Side-chain changes in a nanobody modelled against a DUF3783 protein

The target was a DUF3783 domain-containing protein from Eubacteriales. Its site combined nonpolar residues on strands and helices with a threonine-bearing loop and charged helical surfaces.

Target sequence: MELVLYYHPLPLADPSRLRSILAAHGAELRVVSHPQLCRPLGELAGLSGLSVPPSAREYPRPAEPVMVFCGFSRERLDTVLDAFKACGAPAALKAVLTATNQSWSLSRLADELQAERAEIARSLQGGK

Starting nanobody sequence: EVQLVESGGGLVQPGGSLRLSCAASGFTFPYREMSWVRQAPGKGLEWVATISLNGGSTDYVDSVKGRFTISRDNAKKSLYLQMNSLRAEDTAVYYCARNTFLDRGGGFRGQGTLVTVSS

This is the structural model for those sequences.
Amino acid sequence: MELVLYYHPLPLADPSRLRSILAAHGAELRVVSHPQLCRPLGELAGLSGLSVPPSAREYPRPAEPVMVFCGFSRERLDTVLDAFKACGAPAALKAVLTATNQSWSLSRLADELQAERAEIARSLQGGK
Amino acid sequence: EVQLVESGGGLVQPGGSLRLSCAASGFTFPYREMSWVRQAPGKGLEWVATISLNGGSTDYVDSVKGRFTISRDNAKKSLYLQMNSLRAEDTAVYYCARNTFLDRGGGFRGQGTLVTVSS
């Protein structure tokens, strides 16, 4: 099943538009609340038997929206991403759920995504 | 600066084998999923295989399943592709690629290594 986990740092943010866009493409939106930020991403997506590994580092609550795409083929993901662009969907950190990150908390994923964005920005400036 | 350097390509007869290597630097290698992608003459890029952080999960394009094996050595910051039972259609420049969290093989790529399977 095609599913998007969606977290917004503002509790009053209305997910209805994103849910409607996804429903038009046969996909579910599942809102992640603040208390769920410490749970494994795979658990939020409906997998069982997962736990977040111990970490020497605490990850801050994400300060911007996050989307995690679960169960999409490459073609289906591109279709949904194009629909988001066409409808002017607000910016969000985006990732696919993988065997690697399914045991991560959403807070860890957001931290890794912010680091990736910064790294990509540096590489584009280093290009000739 | 991120660098990916592929090696191990060459000329091989159909049915033969090659092992490709990729040396990585400039990023925290064990925290990144890695892929091999290839580009046949006159064609676009084709995703070949992806491997998870610690090698516990792999995925392959159907045309290479059972013949190619992706692996990694995190201590040596190295990615590998074992290619067996090579066919003429496997002729391509093969690239080591670092995945983004959104796209397999869509991140940084090296300069590539040429594999030619002569029939």

All structures and outcomes described here were computed, and no affinity was measured. Residues are numbered sequentially along each chain, without an antibody numbering scheme.

In the starting model, the binder's CDR3 loop laid F101 against target A95, W104, L109, E112, L113 and E116, and L102 against target F69, K94 and A95. Binder R98 and D103 formed salt bridges with target E119 and R74, respectively. In CDR1, R32 paired with target E116 and E119, and E33 hydrogen-bonded to target T98 and T100. Each variant was made from the reference, meaning the best design so far, and compared with it.

The CDR3 change L102D was flagged as a possible loss of affinity. The leucine had rested on target F69, K94 and A95, whereas the aspartate variant could not be placed reliably. A short, charged side chain probably suited this largely nonpolar patch poorly.

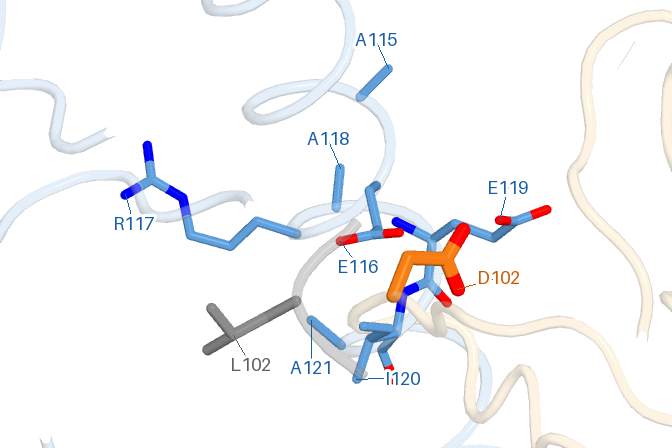
L102D laid onto the reference pose, with the old side chain gray, the new one orange and target residues A115 to A121 blue. These views use one predicted model apiece and draw its polar contacts as dashes; some don't hold up in repeat predictions, and the text doesn't count them.

With F101Y, predicted affinity fell. Besides its ring contacts, F101 had made backbone hydrogen bonds with target V96 and E116, but no dependable arrangement emerged for tyrosine. The cost of the added hydroxyl therefore went unexplained.

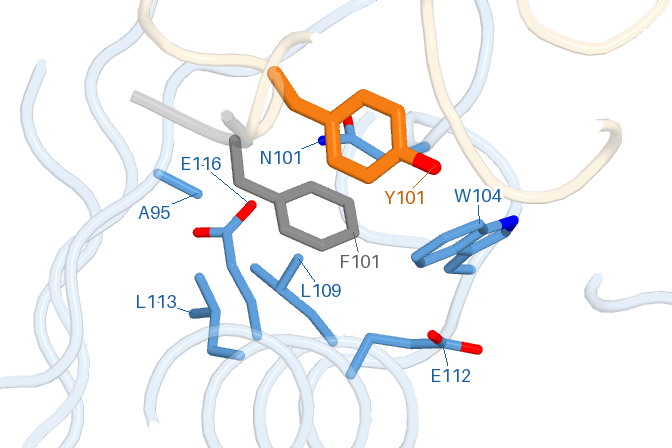
F101Y laid onto the reference pose, among target residues including W104, L109, E112 and L113.

The F101E variant was likely a looser binder than the reference, and its position on the target was uncertain. Glutamate would have brought a negative charge near target E112 and E116 while giving up the ring's packing, a plausible double penalty.

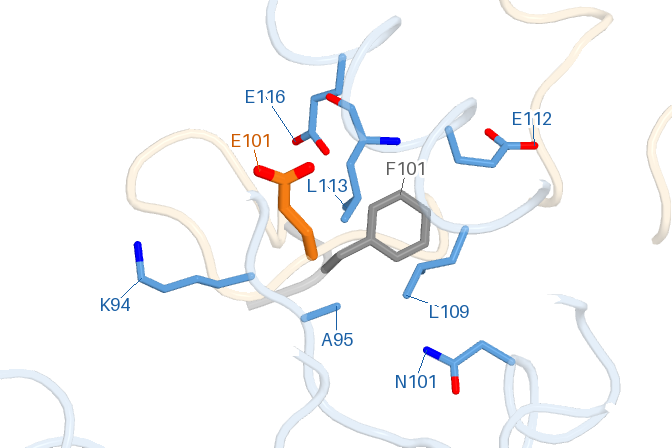
F101E with target residues including A95, L113, E112 and E116.

The binder bearing D103R in CDR3 was predicted to hold the target better than the reference. Aspartate had paired with target R74; arginine paired with target D78, despite lying near the like charge of R74. Binder L102 also gained contact with target L77, while binder R32 lost its bridge to E116. The new pairing and packing apparently outweighed the costs, and D103R was carried forward.

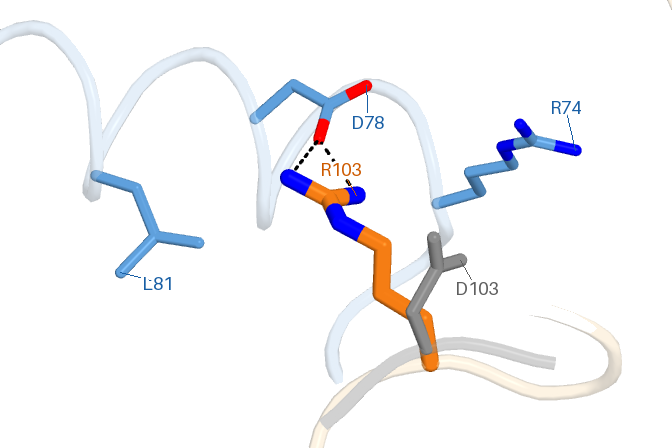
D103R with target R74, D78 and L81.

Against this new reference, F101N likely tied on binding. Asparagine gave up packing on target A95, W104 and L109, but kept the backbone bonds and the contacts with L113 and E116. Its amide formed hydrogen bonds to target E112 and E116, which may have compensated. Phenylalanine was retained.

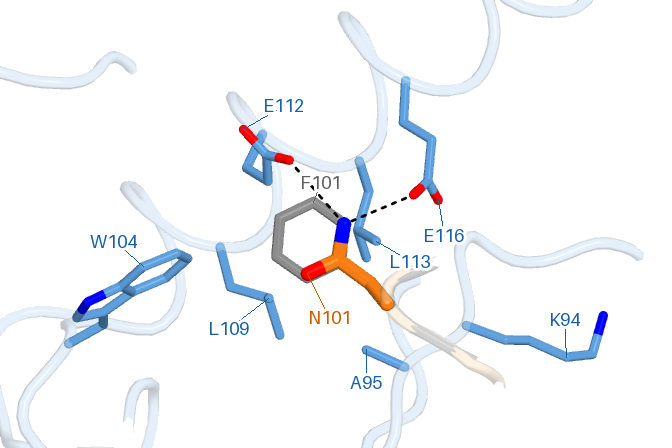
F101N with target residues including W104, E112, L113 and E116.

For modelled binding, L102V was detrimental. Valine still touched target F69, L81, K94 and A95 but no longer reached L77, suggesting that leucine's length mattered. Elsewhere, binder R103 gained contacts with target L81 and D82, but binder R104 approached the like-charged target R74 and binder E33 lost its hydrogen bond to target T100.

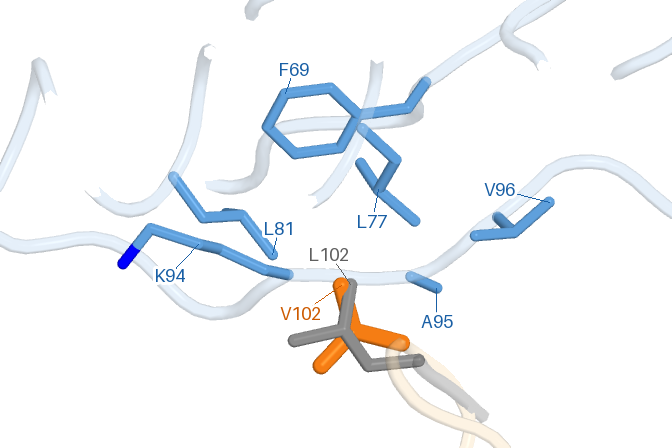
L102V with target F69, L77, L81, K94, A95 and V96.

The CDR1 change Y31N registered as a possible gain in affinity. Neither residue held a steady contact with the target, and the only addition was distant packing of binder F108 on target E119, so the contacts offered little explanation. The reference became Y31N+D103R.

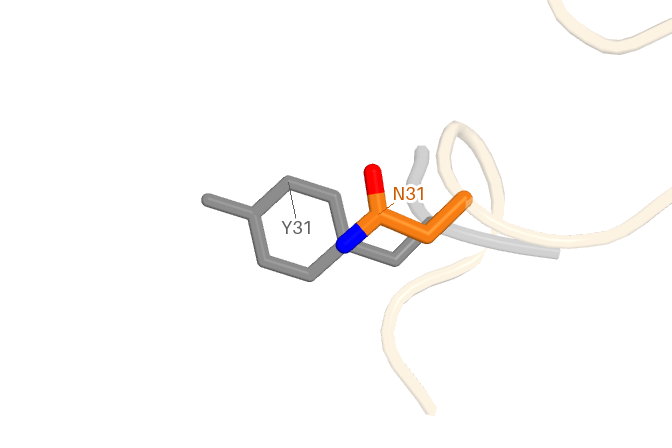
Y31N, with no target residue close enough to be drawn.

When F101G was introduced, computed affinity fell sharply. Glycine removed the whole side chain that had lain against target W104, L109 and L113, and no reliable complex resulted. Lost packing and a more flexible CDR3 may both have contributed.

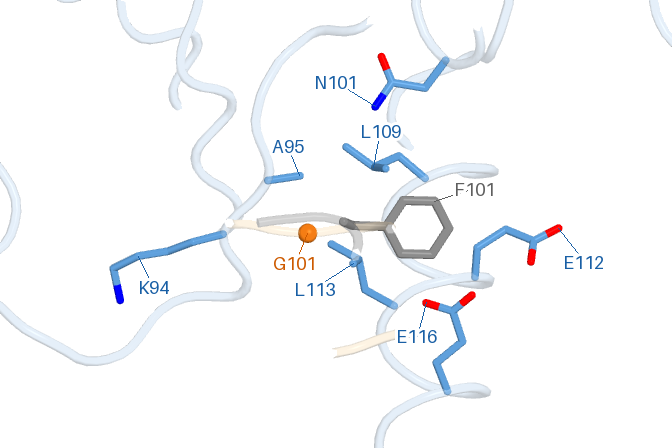
F101G with target residues including A95, L109, L113 and E116.

The R103G variant was expected to bind far more loosely than the reference. The salt bridge to target D78 disappeared with nothing in its place, and packing was lost between binder F101 and target L109 and between binder F108 and target E119. Arginine thus seemed to help seat the wider loop.

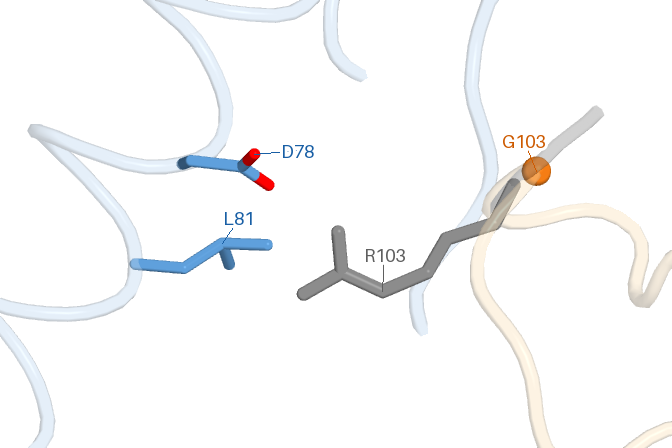
R103G with target D78 and L81.

A binder carrying N99E in CDR3 was predicted to adhere less well than the reference. Asparagine had only grazed target E116, whereas glutamate formed a salt bridge with target R74, which also gained hydrogen bonds with binder T50 and the R103 backbone. However, R103 now lay near that positive charge and lost target D78, and binder F101 lost target L109. The new salt bridge appeared to displace more useful contacts.

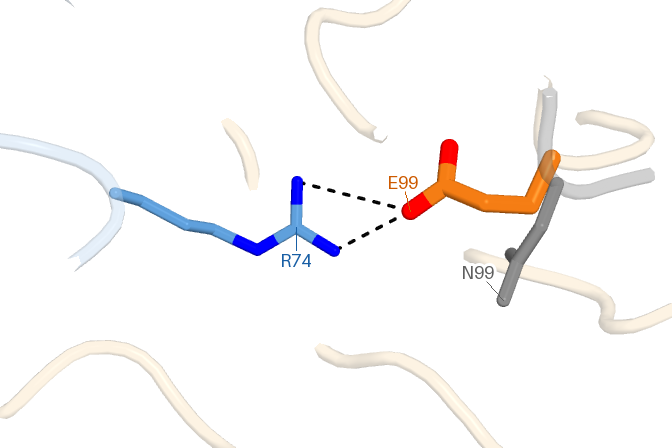
N99E with target R74.

Tried on the Y31N+D103R reference, F101Y came out level in predicted binding. Tyrosine preserved the backbone bonds and most ring contacts, losing target L109 but hydrogen-bonding to E112. It was not adopted, although the contrast with its earlier result suggested that tolerance depended on the rest of the binder.

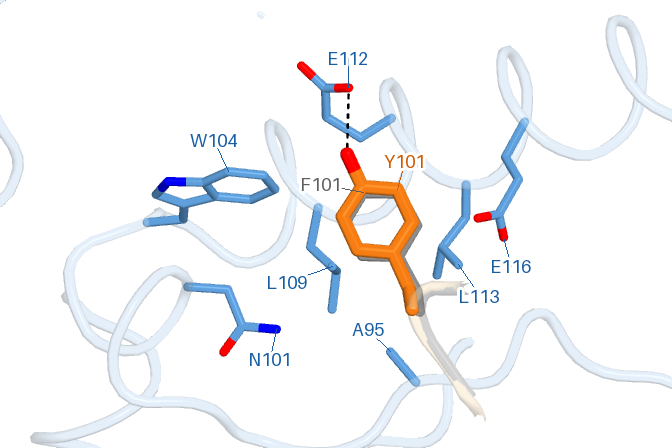
F101Y with target residues including A95, W104, L109 and E112.

F101V was strongly detrimental to predicted binding, and the variant had no trustworthy placement. Although hydrophobic, valine is short and branches next to the backbone, so it probably could not follow the ring's path toward target W104 and L113.

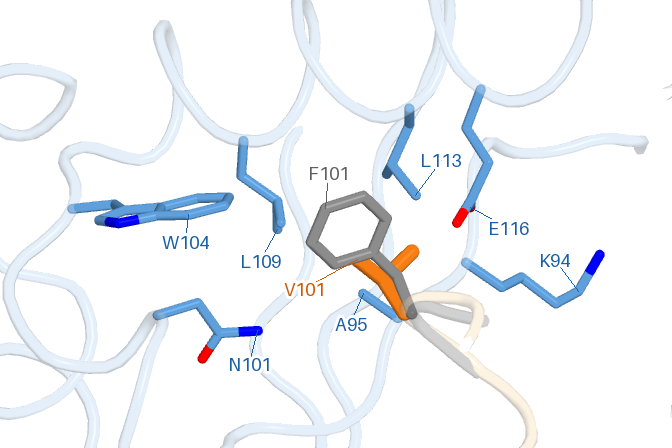
F101V with target residues including A95, W104, L109 and L113.

The CDR2 change L53G was flagged as a large predicted gain in affinity. Leucine had merely brushed target T100, while the glycine backbone hydrogen-bonded to it. Binder E33 gained packing on target T98 and T100 and a hydrogen bond to the latter's backbone. Removing bulk probably let this target loop settle closer, outweighing the lost packing of binder W47, T100 and L102 on target R74, E116 and F69, respectively. L53G joined the reference.

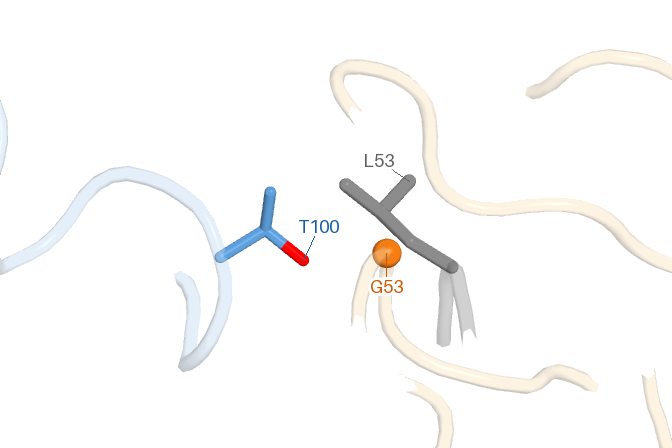
L53G with target T100.

With the reversion N31Y, modelled affinity dropped. In the current reference, binder N31 hydrogen-bonded to target R108, whereas tyrosine only skimmed target T100, W104, R108 and E112. The small amide seemed to fit this polar edge better than a bulky ring.

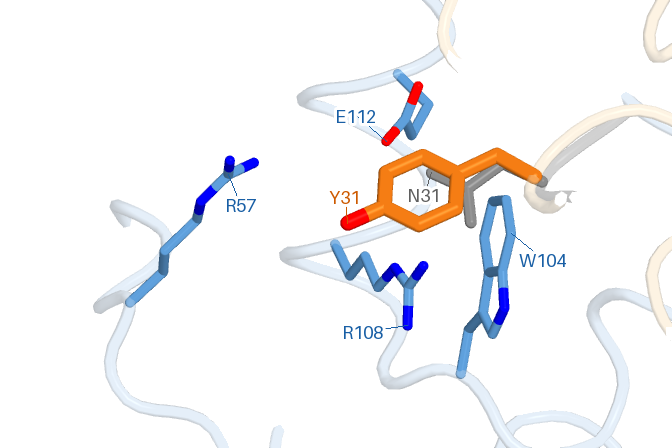
N31Y with target R57, W104, R108 and E112.

The neighbouring change R32Y likely left the binder looser than the reference, in which R32 again formed a salt bridge with target E116. Tyrosine made only glancing contact with target E112 and E119. Binder T100 regained packing on E116, but binder F101 lost target L109. This acidic helix presumably favored a positive partner.

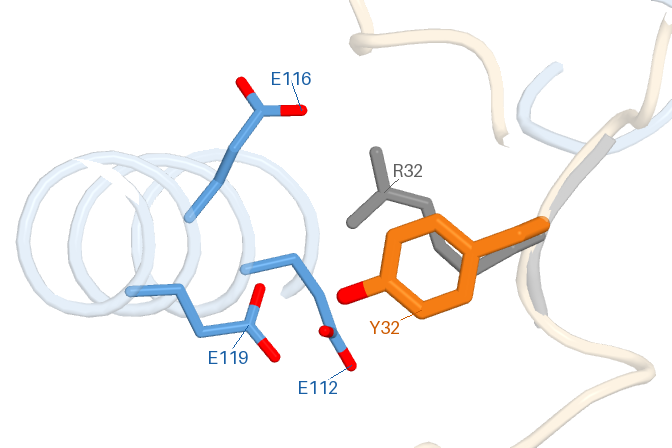
R32Y with target E112, E116 and E119.

The binder bearing F101R was predicted to hold the target far less well than the reference. Arginine kept the backbone bonds and formed a salt bridge with target E112, but lost packing on A95, W104 and L109, and binder E33 lost its hold on target T100. The charge pair apparently could not repay these losses, even with binder T100 and L102 back against target E116 and F69.

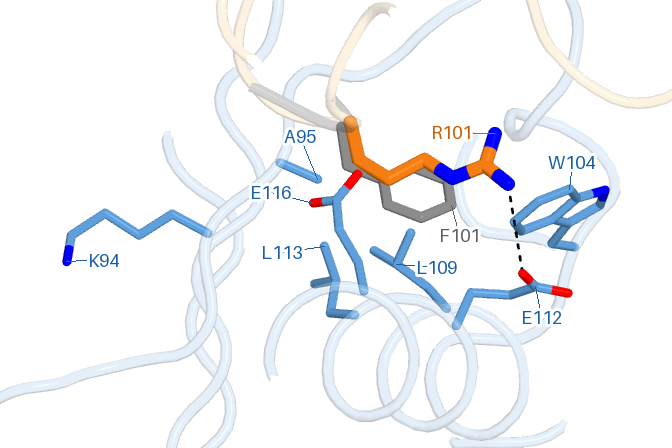
F101R with target residues including W104, L109, E112 and E116.

Against the reference, F101H likely lost on binding by a wide margin. Histidine retained the backbone bonds and packing on target W104, E112, L113 and E116, but not A95 or L109, and binder F108 lost target I120. Unlike asparagine and tyrosine, it added no hydrogen bond to E112, which may have left the lost packing uncompensated. The contacts did not fully explain so large a drop.

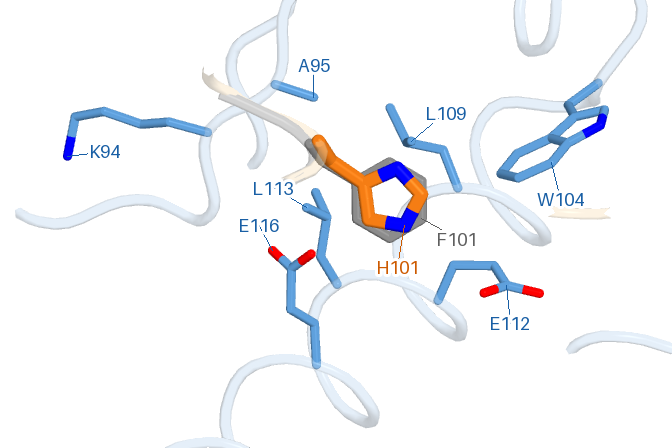
F101H with target residues including A95, W104, L109 and E112.

The best design overall was Y31N+L53G+D103R, which had a confidently modelled interface and was predicted to bind far better than the start.

Final nanobody sequence: EVQLVESGGGLVQPGGSLRLSCAASGFTFPNREMSWVRQAPGKGLEWVATISGNGGSTDYVDSVKGRFTISRDNAKKSLYLQMNSLRAEDTAVYYCARNTFLRRGGGFRGQGTLVTVSS

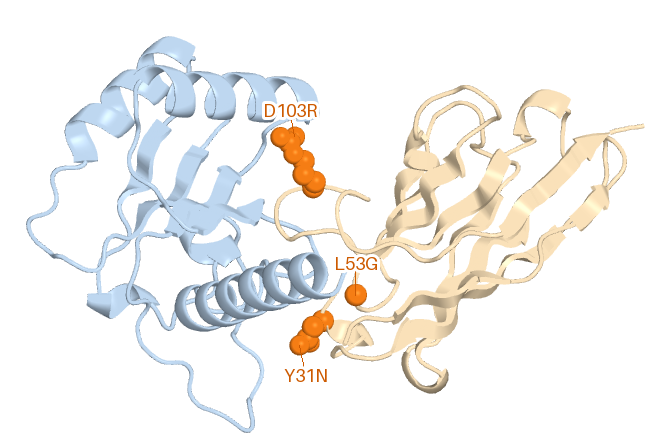
The final complex, with the target pale blue, the binder pale orange and the side chains that differ from the start as orange spheres.

The predictions favored an interface centred on binder F101 and L102, with the phenyl ring against target A95, W104, L109 and L113, its backbone bonded to V96, and the leucine reaching L77. Around this core they favored arginines at binder positions 32 and 103, facing target E116 and D78, a small amide at 31 near target R108, and glycine at 53 beside target T100. Binder E33, R98 and F108 also contributed contacts, with the target's threonine loop, E119 and the E119 to S123 stretch respectively, but were never varied.

The predictions disfavored shortening or charging binder position 102, placing tyrosine at 31 or 32, and introducing glutamate at 99, whose new salt bridge came at the expense of an existing one. At 101, glycine, valine, histidine, glutamate and arginine all fared worse, while asparagine and tyrosine at best matched phenylalanine, in models where they hydrogen-bonded to target E112.